The target is a peptidase C-terminal archaeal/bacterial domain-containing protein from the cyanobacterium *Crocosphaera watsonii*, possibly one domain of a longer chain. The binder is a nanobody of 118 residues. No measurement stands behind what follows: the structures and the binding outcomes alike are computed predictions. Residues are numbered sequentially along each chain shown, so the nanobody numbers follow no antibody scheme.

Target sequence: MGVLDKISNGGYRPSHDPVVNSLRDDSYRNGSISLDSGESYAIIGVCDEDCHDLDLHLYDGNGHLVDSDTSSDDTPIVQVSPRWSGSFRVKVSMPGCSDSPCYYGIGVFSR
Starting nanobody, the first parent sequence: QVQLVESGGGLVQPGGSLRLSCVASGFLSSDYVMNWFRQAPGKEREFVAGVFLLLSATYYADSVKGRFTVSRDDAKNTVYLQMNSLKPEDTGVYYCKRKNLGSRDILWGQGTQVTVSS

Here is the predicted structure of the unmutated complex.
Amino acid sequence: MGVLDKISNGGYRPSHDPVVNSLRDDSYRNGSISLDSGESYAIIGVCDEDCHDLDLHLYDGNGHLVDSDTSSDDTPIVQVSPRWSGSFRVKVSMPGCSDSPCYYGIGVFSR
Amino acid sequence: QVQLVESGGGLVQPGGSLRLSCVASGFLSSDYVMNWFRQAPGKEREFVAGVFLLLSATYYADSVKGRFTVSRDDAKNTVYLQMNSLKPEDTGVYYCKRKNLGSRDILWGQGTQVTVSS
Repeated sequence: MGVLDKISNGGYRPSHDPVVNSLRDDSYRNGSISLDSGESYAIIGVCDEDCHDLDLHLYDGNGHLVDSDTSSDDTPIVQVSPRWSGSFRVKVSMPGCSDSPCYYGIGVFSR
Repeated sequence: QVQLVESGGGLVQPGGSLRLSCVASGFLSSDYVMNWFRQAPGKEREFVAGVFLLLSATYYADSVKGRFTVSRDDAKNTVYLQMNSLKPEDTGVYYCKRKNLGSRDILWGQGTQVTVSS
């Protein structure tokens, strides 16, 4: 049973197009994402075979940290049930990429 | 034991097309990333294209964007590389590579030769 099956069994469905990009070792990129109140979101990162550490930080529109996943794995997950609709900032950090640059993907799921 | 086997290579004229297959035998719970690489004689192996299986999201080196397409058939444990508008600089041995469970194990296939020549 894959991770996507677990998301589907929890009632999560894709809510945004996936983002694919690359980062150099020990670098980061910020992106913004519009999220709606009344929904629960799971935001998932994956990265390529040369990437062994990928981190996610999720910030609300006031710059407050909502959730983060900085574990030493390559499939970070952050979650939020926004109280307000608005723009959130997703910071993708790549502290571990052995053959820079490494590709990563971001999936956004809601229920 | 998991093995990756590439097939579908051959000799084609410039402008031609080939479809490569990467078949994984044995199974597989770590299906997060499969990548295609190529290596021309005397050159370093270079990234060509890949797929994040969890997201069904593909990505490509600039040199092949618009010409190559990655696709998959999960029932057959196969990832494909459709190569169109082939150029002599696409010549090389094409390898698929997969990141396994427990990141210590990286699997490479044996490679399949692609030759683009008039």

The site on the target has two characters. One part is greasy: Val3 and Leu4 in a helix, Pro18 in a loop, and strand residues Val20, Val46, Cys47 and Tyr103 to Gly107. The other is acidic: the loop residues Asp48, Glu49 and Asp74, with Cys51 nearby. In the starting model, CDR2 of the nanobody covers the greasy part through Phe52, Leu54, Leu55, Ala57 and Tyr59, with framework Phe47 on Tyr103. Val33 and Asn35 of CDR1 and Lys97 and Lys99 of CDR3 face the acidic part. Each step below is judged against the parent sequence, the best design so far.

When V33D (CDR1) and Y59N (CDR2) are introduced together into the parent sequence, predicted binding declines sharply. Val33 had packed on the target's Asp48, and Tyr59 on its Val20 and Tyr103; neither replacement is placed reliably in the model. An acid at position 33 would probably be repelled by Asp48, but the pair cannot be separated. The parent stands.

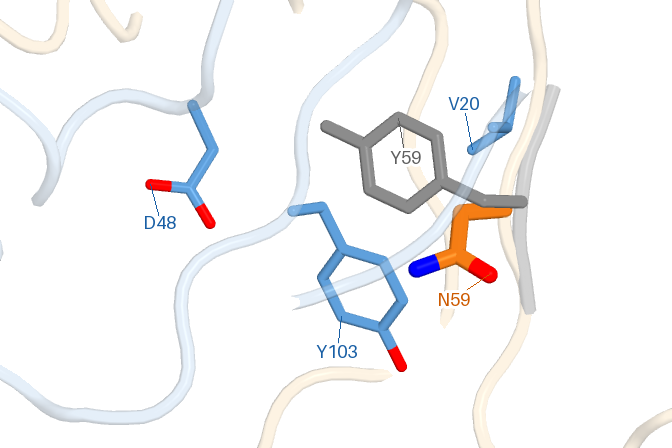
Y59N, with the old side chain gray, the new one orange and target residues Val20, Asp48 and Tyr103 blue, the variant laid onto the earlier design's pose. Dashes in these pictures mark polar contacts in a single prediction; the discussion ignores those that don't recur across predictions.

The predicted effect of F52W, in CDR2, is a large reduction in binding. Phe52 is the centre of the greasy contact, touching the target's Val20, Val46, Cys47, Tyr103, Tyr104 and Gly105. Trp52 has no dependable position in the model. Tryptophan is also aromatic, so its extra bulk is the likelier difficulty. The parent is unchanged.

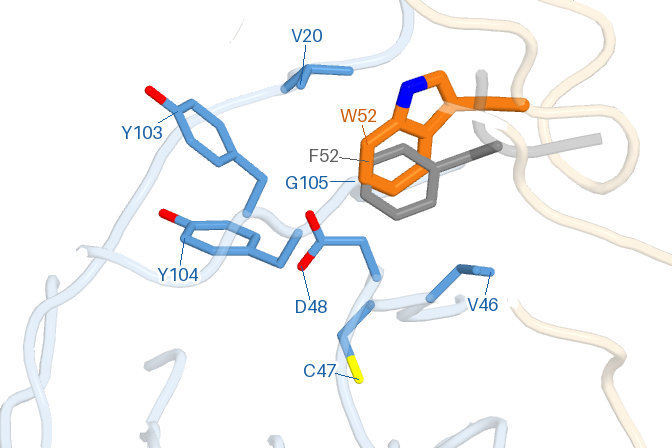
F52W beside target residues Val20, Val46, Cys47, Asp48, Tyr103, Tyr104 and Gly105.

For this binder, the CDR2 pair L55F and Y59T strongly hinders binding, according to the prediction. Leu55 had packed on the target's Pro18, Val46, Gly105, Ile106 and Gly107, and Tyr59 on Val20 and Tyr103. The model places neither new side chain with confidence. Threonine is too small to replace tyrosine's ring, which may contribute, though the two substitutions are not tested apart. Neither is kept.

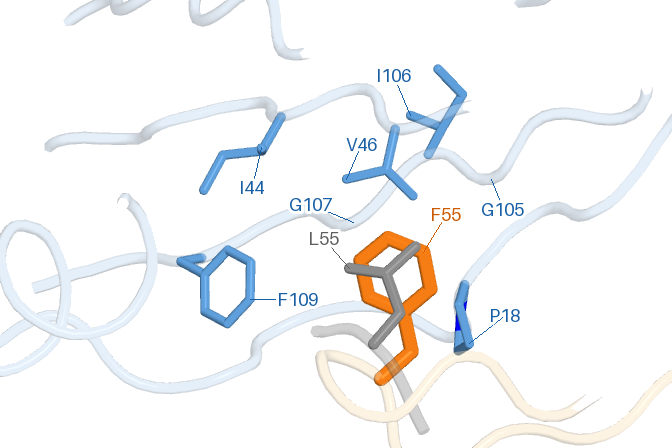
L55F beside target residues Pro18, Ile44, Val46, Gly105, Ile106, Gly107 and Phe109.

With F52I in CDR2 and K99L in CDR3, the predicted affinity falls steeply. Ile52 keeps only Val46 of the six target residues that Phe52 touched. Leu99 packs on Asp48 and Glu49 but loses the lysine's salt bridge with Asp74 and its hydrogen bond to the backbone of Cys51. The nanobody's Arg104 gains a salt bridge with Asp74, evidently not enough to compensate. A smaller side chain at 52 and a lost charge at 99 could both matter. The parent stays.

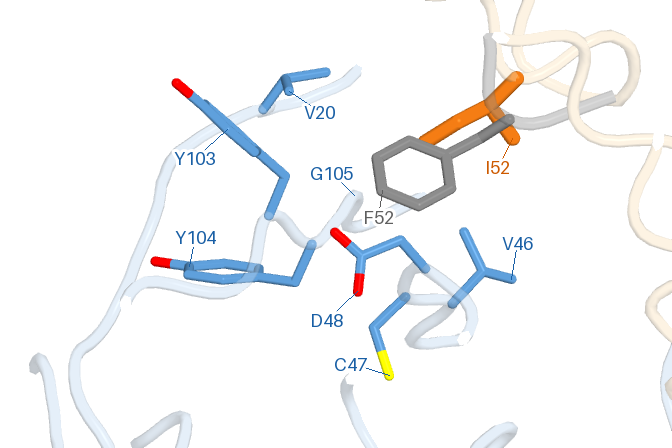
F52I beside target residues Val20, Val46, Cys47, Asp48, Tyr103, Tyr104 and Gly105.

When N35L, in CDR1, is introduced into the parent sequence, binding is predicted to be greatly weakened. Asn35 had made a hydrogen bond to the target's Glu49; Leu35 has no reliable placement. Leucine's side chain cannot hydrogen-bond, so it probably leaves this acid unsatisfied. The substitution is dropped.

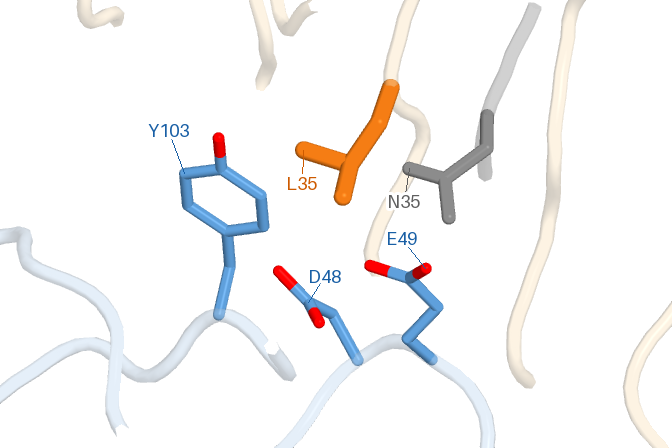
N35L beside target residues Asp48, Glu49 and Tyr103.

Introduced into this binder, L54V in CDR2 is predicted to be a roughly neutral change for binding. Val54 still packs on the target's Val3 and Leu4, as Leu54 did, while neighbouring Leu55 loses its contact with Gly107. One modest greasy side chain appears to serve about as well as another here. Leu54 remains in the parent.

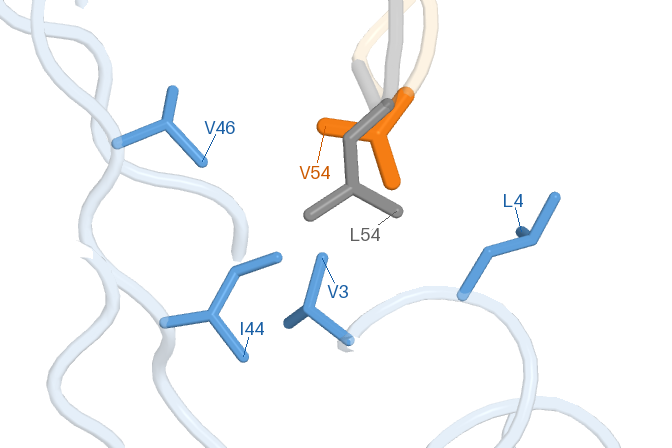
L54V beside target residues Val3, Leu4, Ile44 and Val46.

When L101Y and D105T, both in CDR3, are introduced into the parent sequence, predicted binding improves. Neither original residue held a steady contact with the target. Tyr101 now packs on Val46, Cys47, Asp74 and Thr75 and hydrogen-bonds to the backbone of Cys47; Thr105 still touches nothing steadily. Tyrosine can combine packing with a polar contact, which plausibly helps, but D105T is not tested alone. Both substitutions enter the parent sequence.

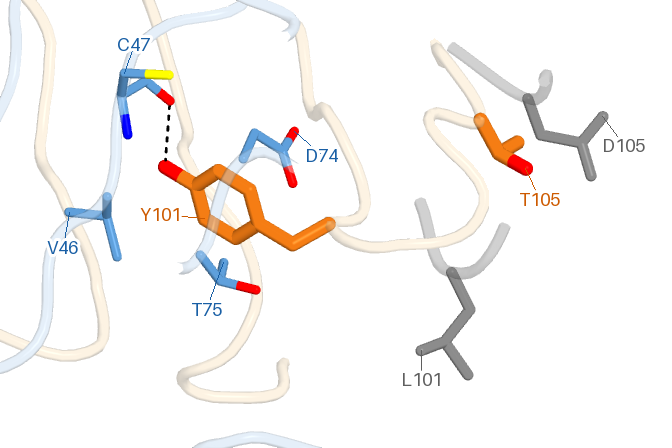
L101Y and D105T beside target residues Val46, Cys47, Asp74 and Thr75, with the old binder laid onto the new pose.

The predicted effect of F52H on binding, judged against this new parent, is a large reduction. Phe52 again spans the target's Val20, Val46, Cys47, Tyr103, Tyr104 and Gly105, and His52 cannot be placed with confidence. Histidine keeps a ring, but a more polar one, which probably suits these greasy surroundings poorly. Phe52 is retained.

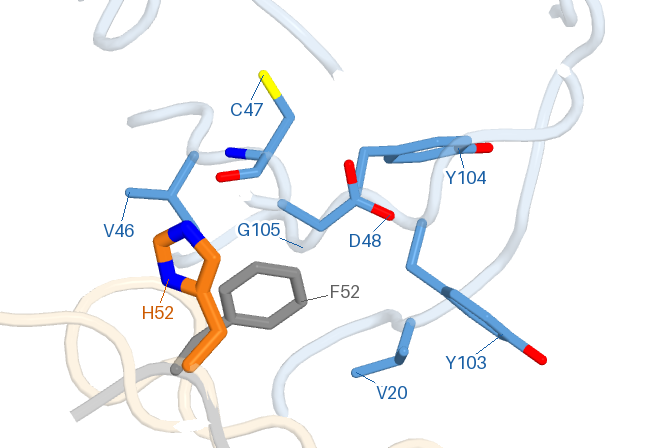
F52H beside target residues Val20, Val46, Cys47, Asp48, Tyr103, Tyr104 and Gly105, with the variant laid onto the earlier design's pose.

For this binder, L54W together with Y59N, both in CDR2, is predicted to hinder binding severely. Leu54 had packed on the target's Val3, Leu4 and Ile44, and Tyr59 on Val20 and Tyr103. Both replacements lack a trustworthy position. Tryptophan may be too bulky for a place that leucine and valine fill comfortably, but the loss of Tyr59 could equally be responsible. The parent is kept.

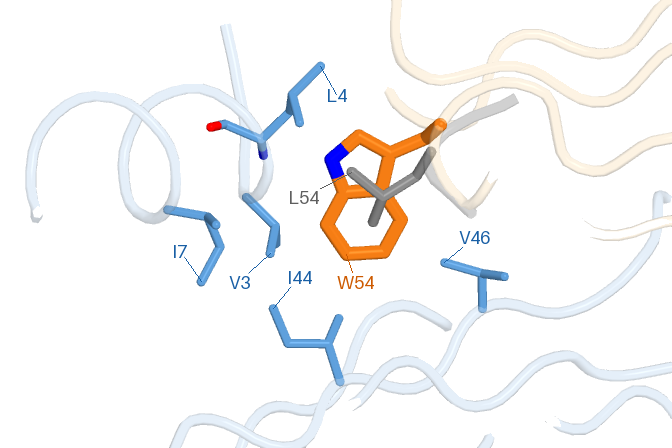
L54W beside target residues Val3, Leu4, Ile7, Ile44 and Val46.

With S30R in CDR1 and L54I in CDR2, the predicted affinity of the binder rises. The contacts do not explain why. Ser30 had only grazed the target's Leu4, and Arg30 makes no steady contact. Ile54 lies near Val3, Leu4, Ile44 and Val46, but touches them more lightly than Leu54 touched the first three. The gain belongs to the pair, and both are carried forward.

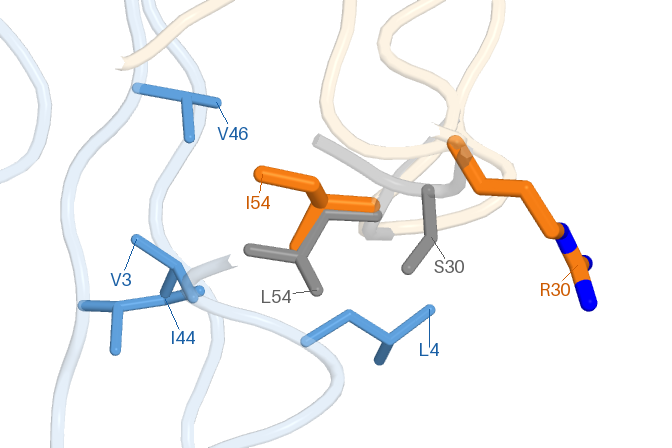
L54I and S30R beside target residues Val3, Leu4, Ile44 and Val46.

When K99Y and I106Q, both in CDR3, are introduced into the parent sequence, binding is predicted to be weakened. Lys99 had formed a salt bridge with the target's Asp74 and hydrogen bonds to the backbone of Asp48 and Cys51. Tyr99 keeps the packing on Glu49 and hydrogen-bonds to Asp74, but carries no positive charge, a likely handicap beside these acids. Position 106 of the nanobody only grazes Glu49 before and after. Neither substitution is adopted.

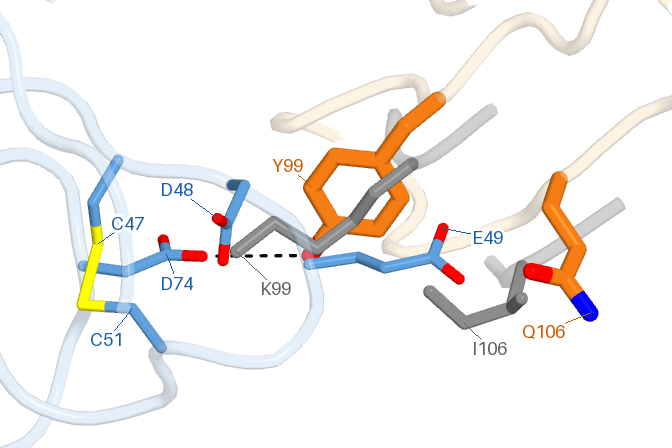
K99Y and I106Q beside target residues Cys47, Asp48, Glu49, Cys51 and Asp74.

Introduced into this binder, V33N in CDR1 and K99H in CDR3 are together a predicted setback for binding. Asn33 only brushes the target's Asp48, where Val33 had packed. His99 still packs on Glu49 but loses the salt bridge with Asp74 and the backbone hydrogen bonds to Asp48 and Cys51. Histidine is shorter than lysine and less reliably charged, which may explain part of the loss. The parent stands.

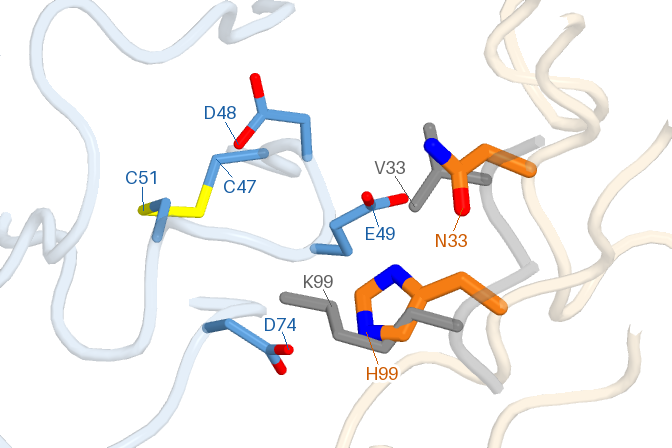
K99H and V33N beside target residues Cys47, Asp48, Glu49, Cys51 and Asp74.

When Y101W, in CDR3, is introduced into the parent sequence, predicted binding declines. Trp101 packs on the target's Val46, Cys47, Asp74 and Thr75, so the packing is fully kept. What goes is the side-chain hydrogen bond to the backbone of Cys47, and elsewhere the bonds from Asp31 to the backbone of Val3 and from Arg104 to that of Ser72. Lost polar contacts, rather than lost packing, seem the better explanation. Tyr101 stays.

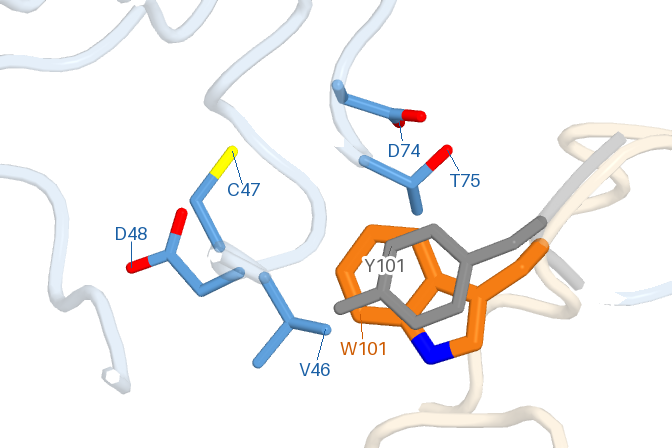
Y101W beside target residues Val46, Cys47, Asp48, Asp74 and Thr75.

The predicted effect of L53V, in CDR2, is an improvement in binding. Neither Leu53 nor Val53 holds a steady contact with the target, so any benefit must be indirect. In the new model Asp31 packs on Val3, Val33 packs on Glu49, and the backbone of Asn35 hydrogen-bonds to Glu49. Why this substitution should bring those contacts is not evident. It joins the parent sequence.

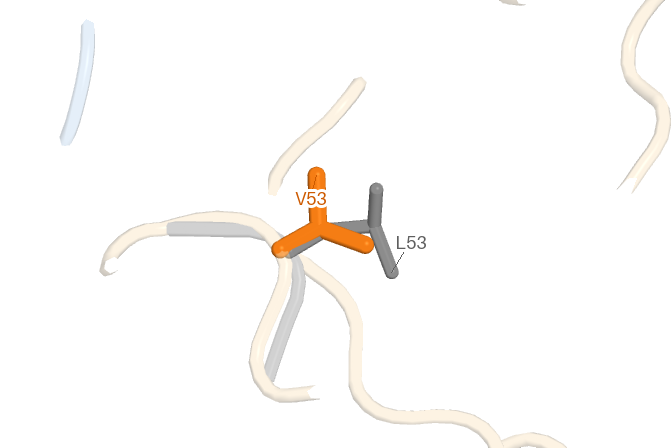
L53V, with no target residue close enough to be drawn.

For this binder, Y101L and I106E, both in CDR3, are predicted to hinder binding greatly. Leu101 still packs on the target's Val46 and Thr75 but loses Asp74 and the hydrogen bond to the backbone of Cys47. Glu106 makes no steady contact, and the contacts of Val33 with Asp48 and Glu49 vanish. A new negative charge near Glu49 is probably unwelcome, though the two effects cannot be divided. The parent remains.

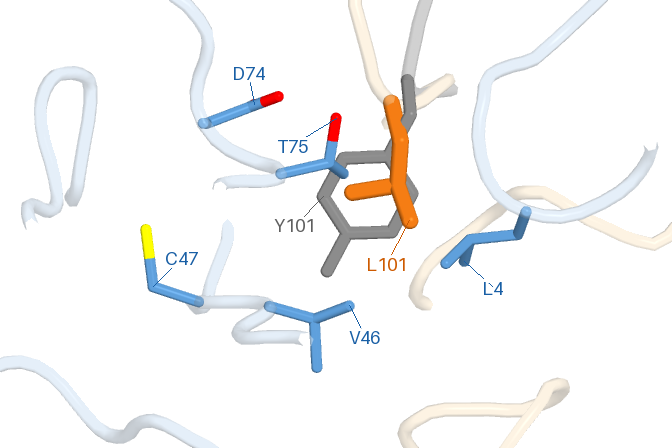
Y101L beside target residues Leu4, Val46, Cys47, Asp74 and Thr75.

With R98N and K99N, neighbours in CDR3, the predicted affinity falls steeply. Arg98 had merely grazed the target's Glu49. Lys99 had bridged to Asp74 and hydrogen-bonded to the backbone of Cys47, Asp48 and Cys51; Asn99 keeps only the packing on Glu49. Removing two positive charges from an acidic neighbourhood is a plausible cause. Neither is kept.

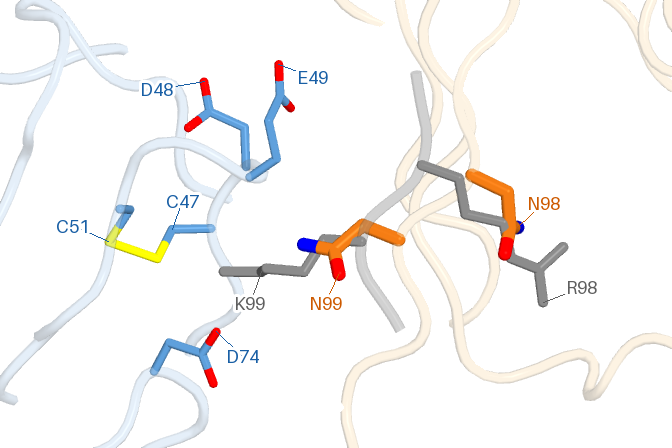
K99N and R98N beside target residues Cys47, Asp48, Glu49, Cys51 and Asp74.

When M34N in CDR1 and L55H in CDR2 are introduced into the parent sequence, binding is predicted to be weakened. Leu55 had packed on the target's Pro18, Val46, Gly105, Ile106, Gly107 and Phe109; His55 retains only Gly107. Met34 had barely reached Glu49, and Asn34 does not. The more polar histidine probably fits this greasy patch less well. Both are set aside.

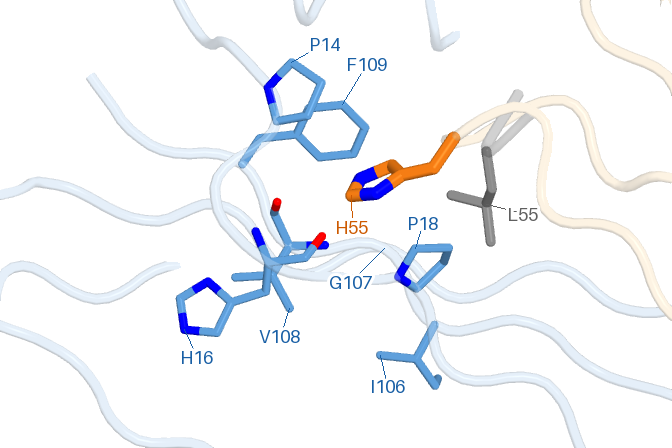
L55H beside target residues Pro14, His16, Pro18, Ile106, Gly107, Val108 and Phe109.

The series ends here, and the best design is the parent sequence that took in L53V. It carries S30R, L53V, L54I, L101Y and D105T, and is predicted to bind far better than the starting nanobody.

Final nanobody: QVQLVESGGGLVQPGGSLRLSCVASGFLSRDYVMNWFRQAPGKEREFVAGVFVILSATYYADSVKGRFTVSRDDAKNTVYLQMNSLKPEDTGVYYCKRKNYGSRTILWGQGTQVTVSS

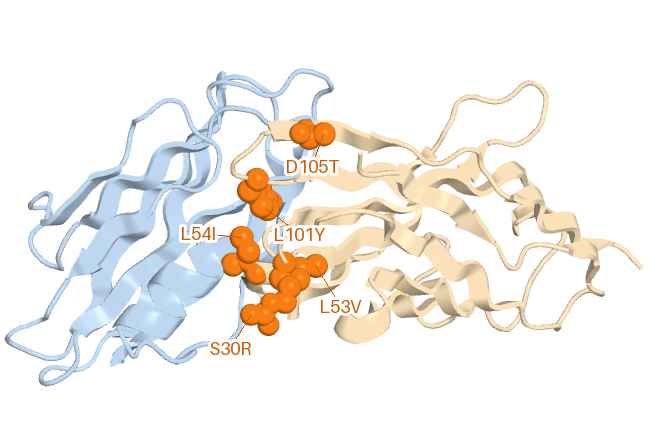
The whole final complex, with the target pale blue, the binder pale orange and the side chains that differ from the start shown as orange spheres.

The predictions favor a binder that answers both characters of this site. Against the greasy part, position 52 wants phenylalanine: tryptophan and histidine each fail alone, and isoleucine fails alongside K99L. Position 55 favors leucine, and position 59 tyrosine, though their replacements were tried only in company. Position 54 accepts a modest aliphatic side chain, with valine neutral and isoleucine part of a successful pair; tryptophan is doubtful. Against the acidic part, position 99 wants lysine, since leucine, tyrosine, histidine and asparagine all accompany losses, each beside another substitution. Asparagine at 35 suits Glu49 better than leucine does. Valine at 33 looks preferable to aspartate or asparagine, again on paired evidence. Between the two parts, position 101 favors tyrosine, which packs and also hydrogen-bonds; tryptophan alone is worse, and leucine is worse in a pair. What to avoid is added negative charge near Asp48 and Glu49, lost positive charge near Asp74, and polar or ill-sized side chains in the greasy patch. The gains from S30R with L54I, and from L53V, remain largely unexplained by contacts, and are better treated as observations about this model than as rules.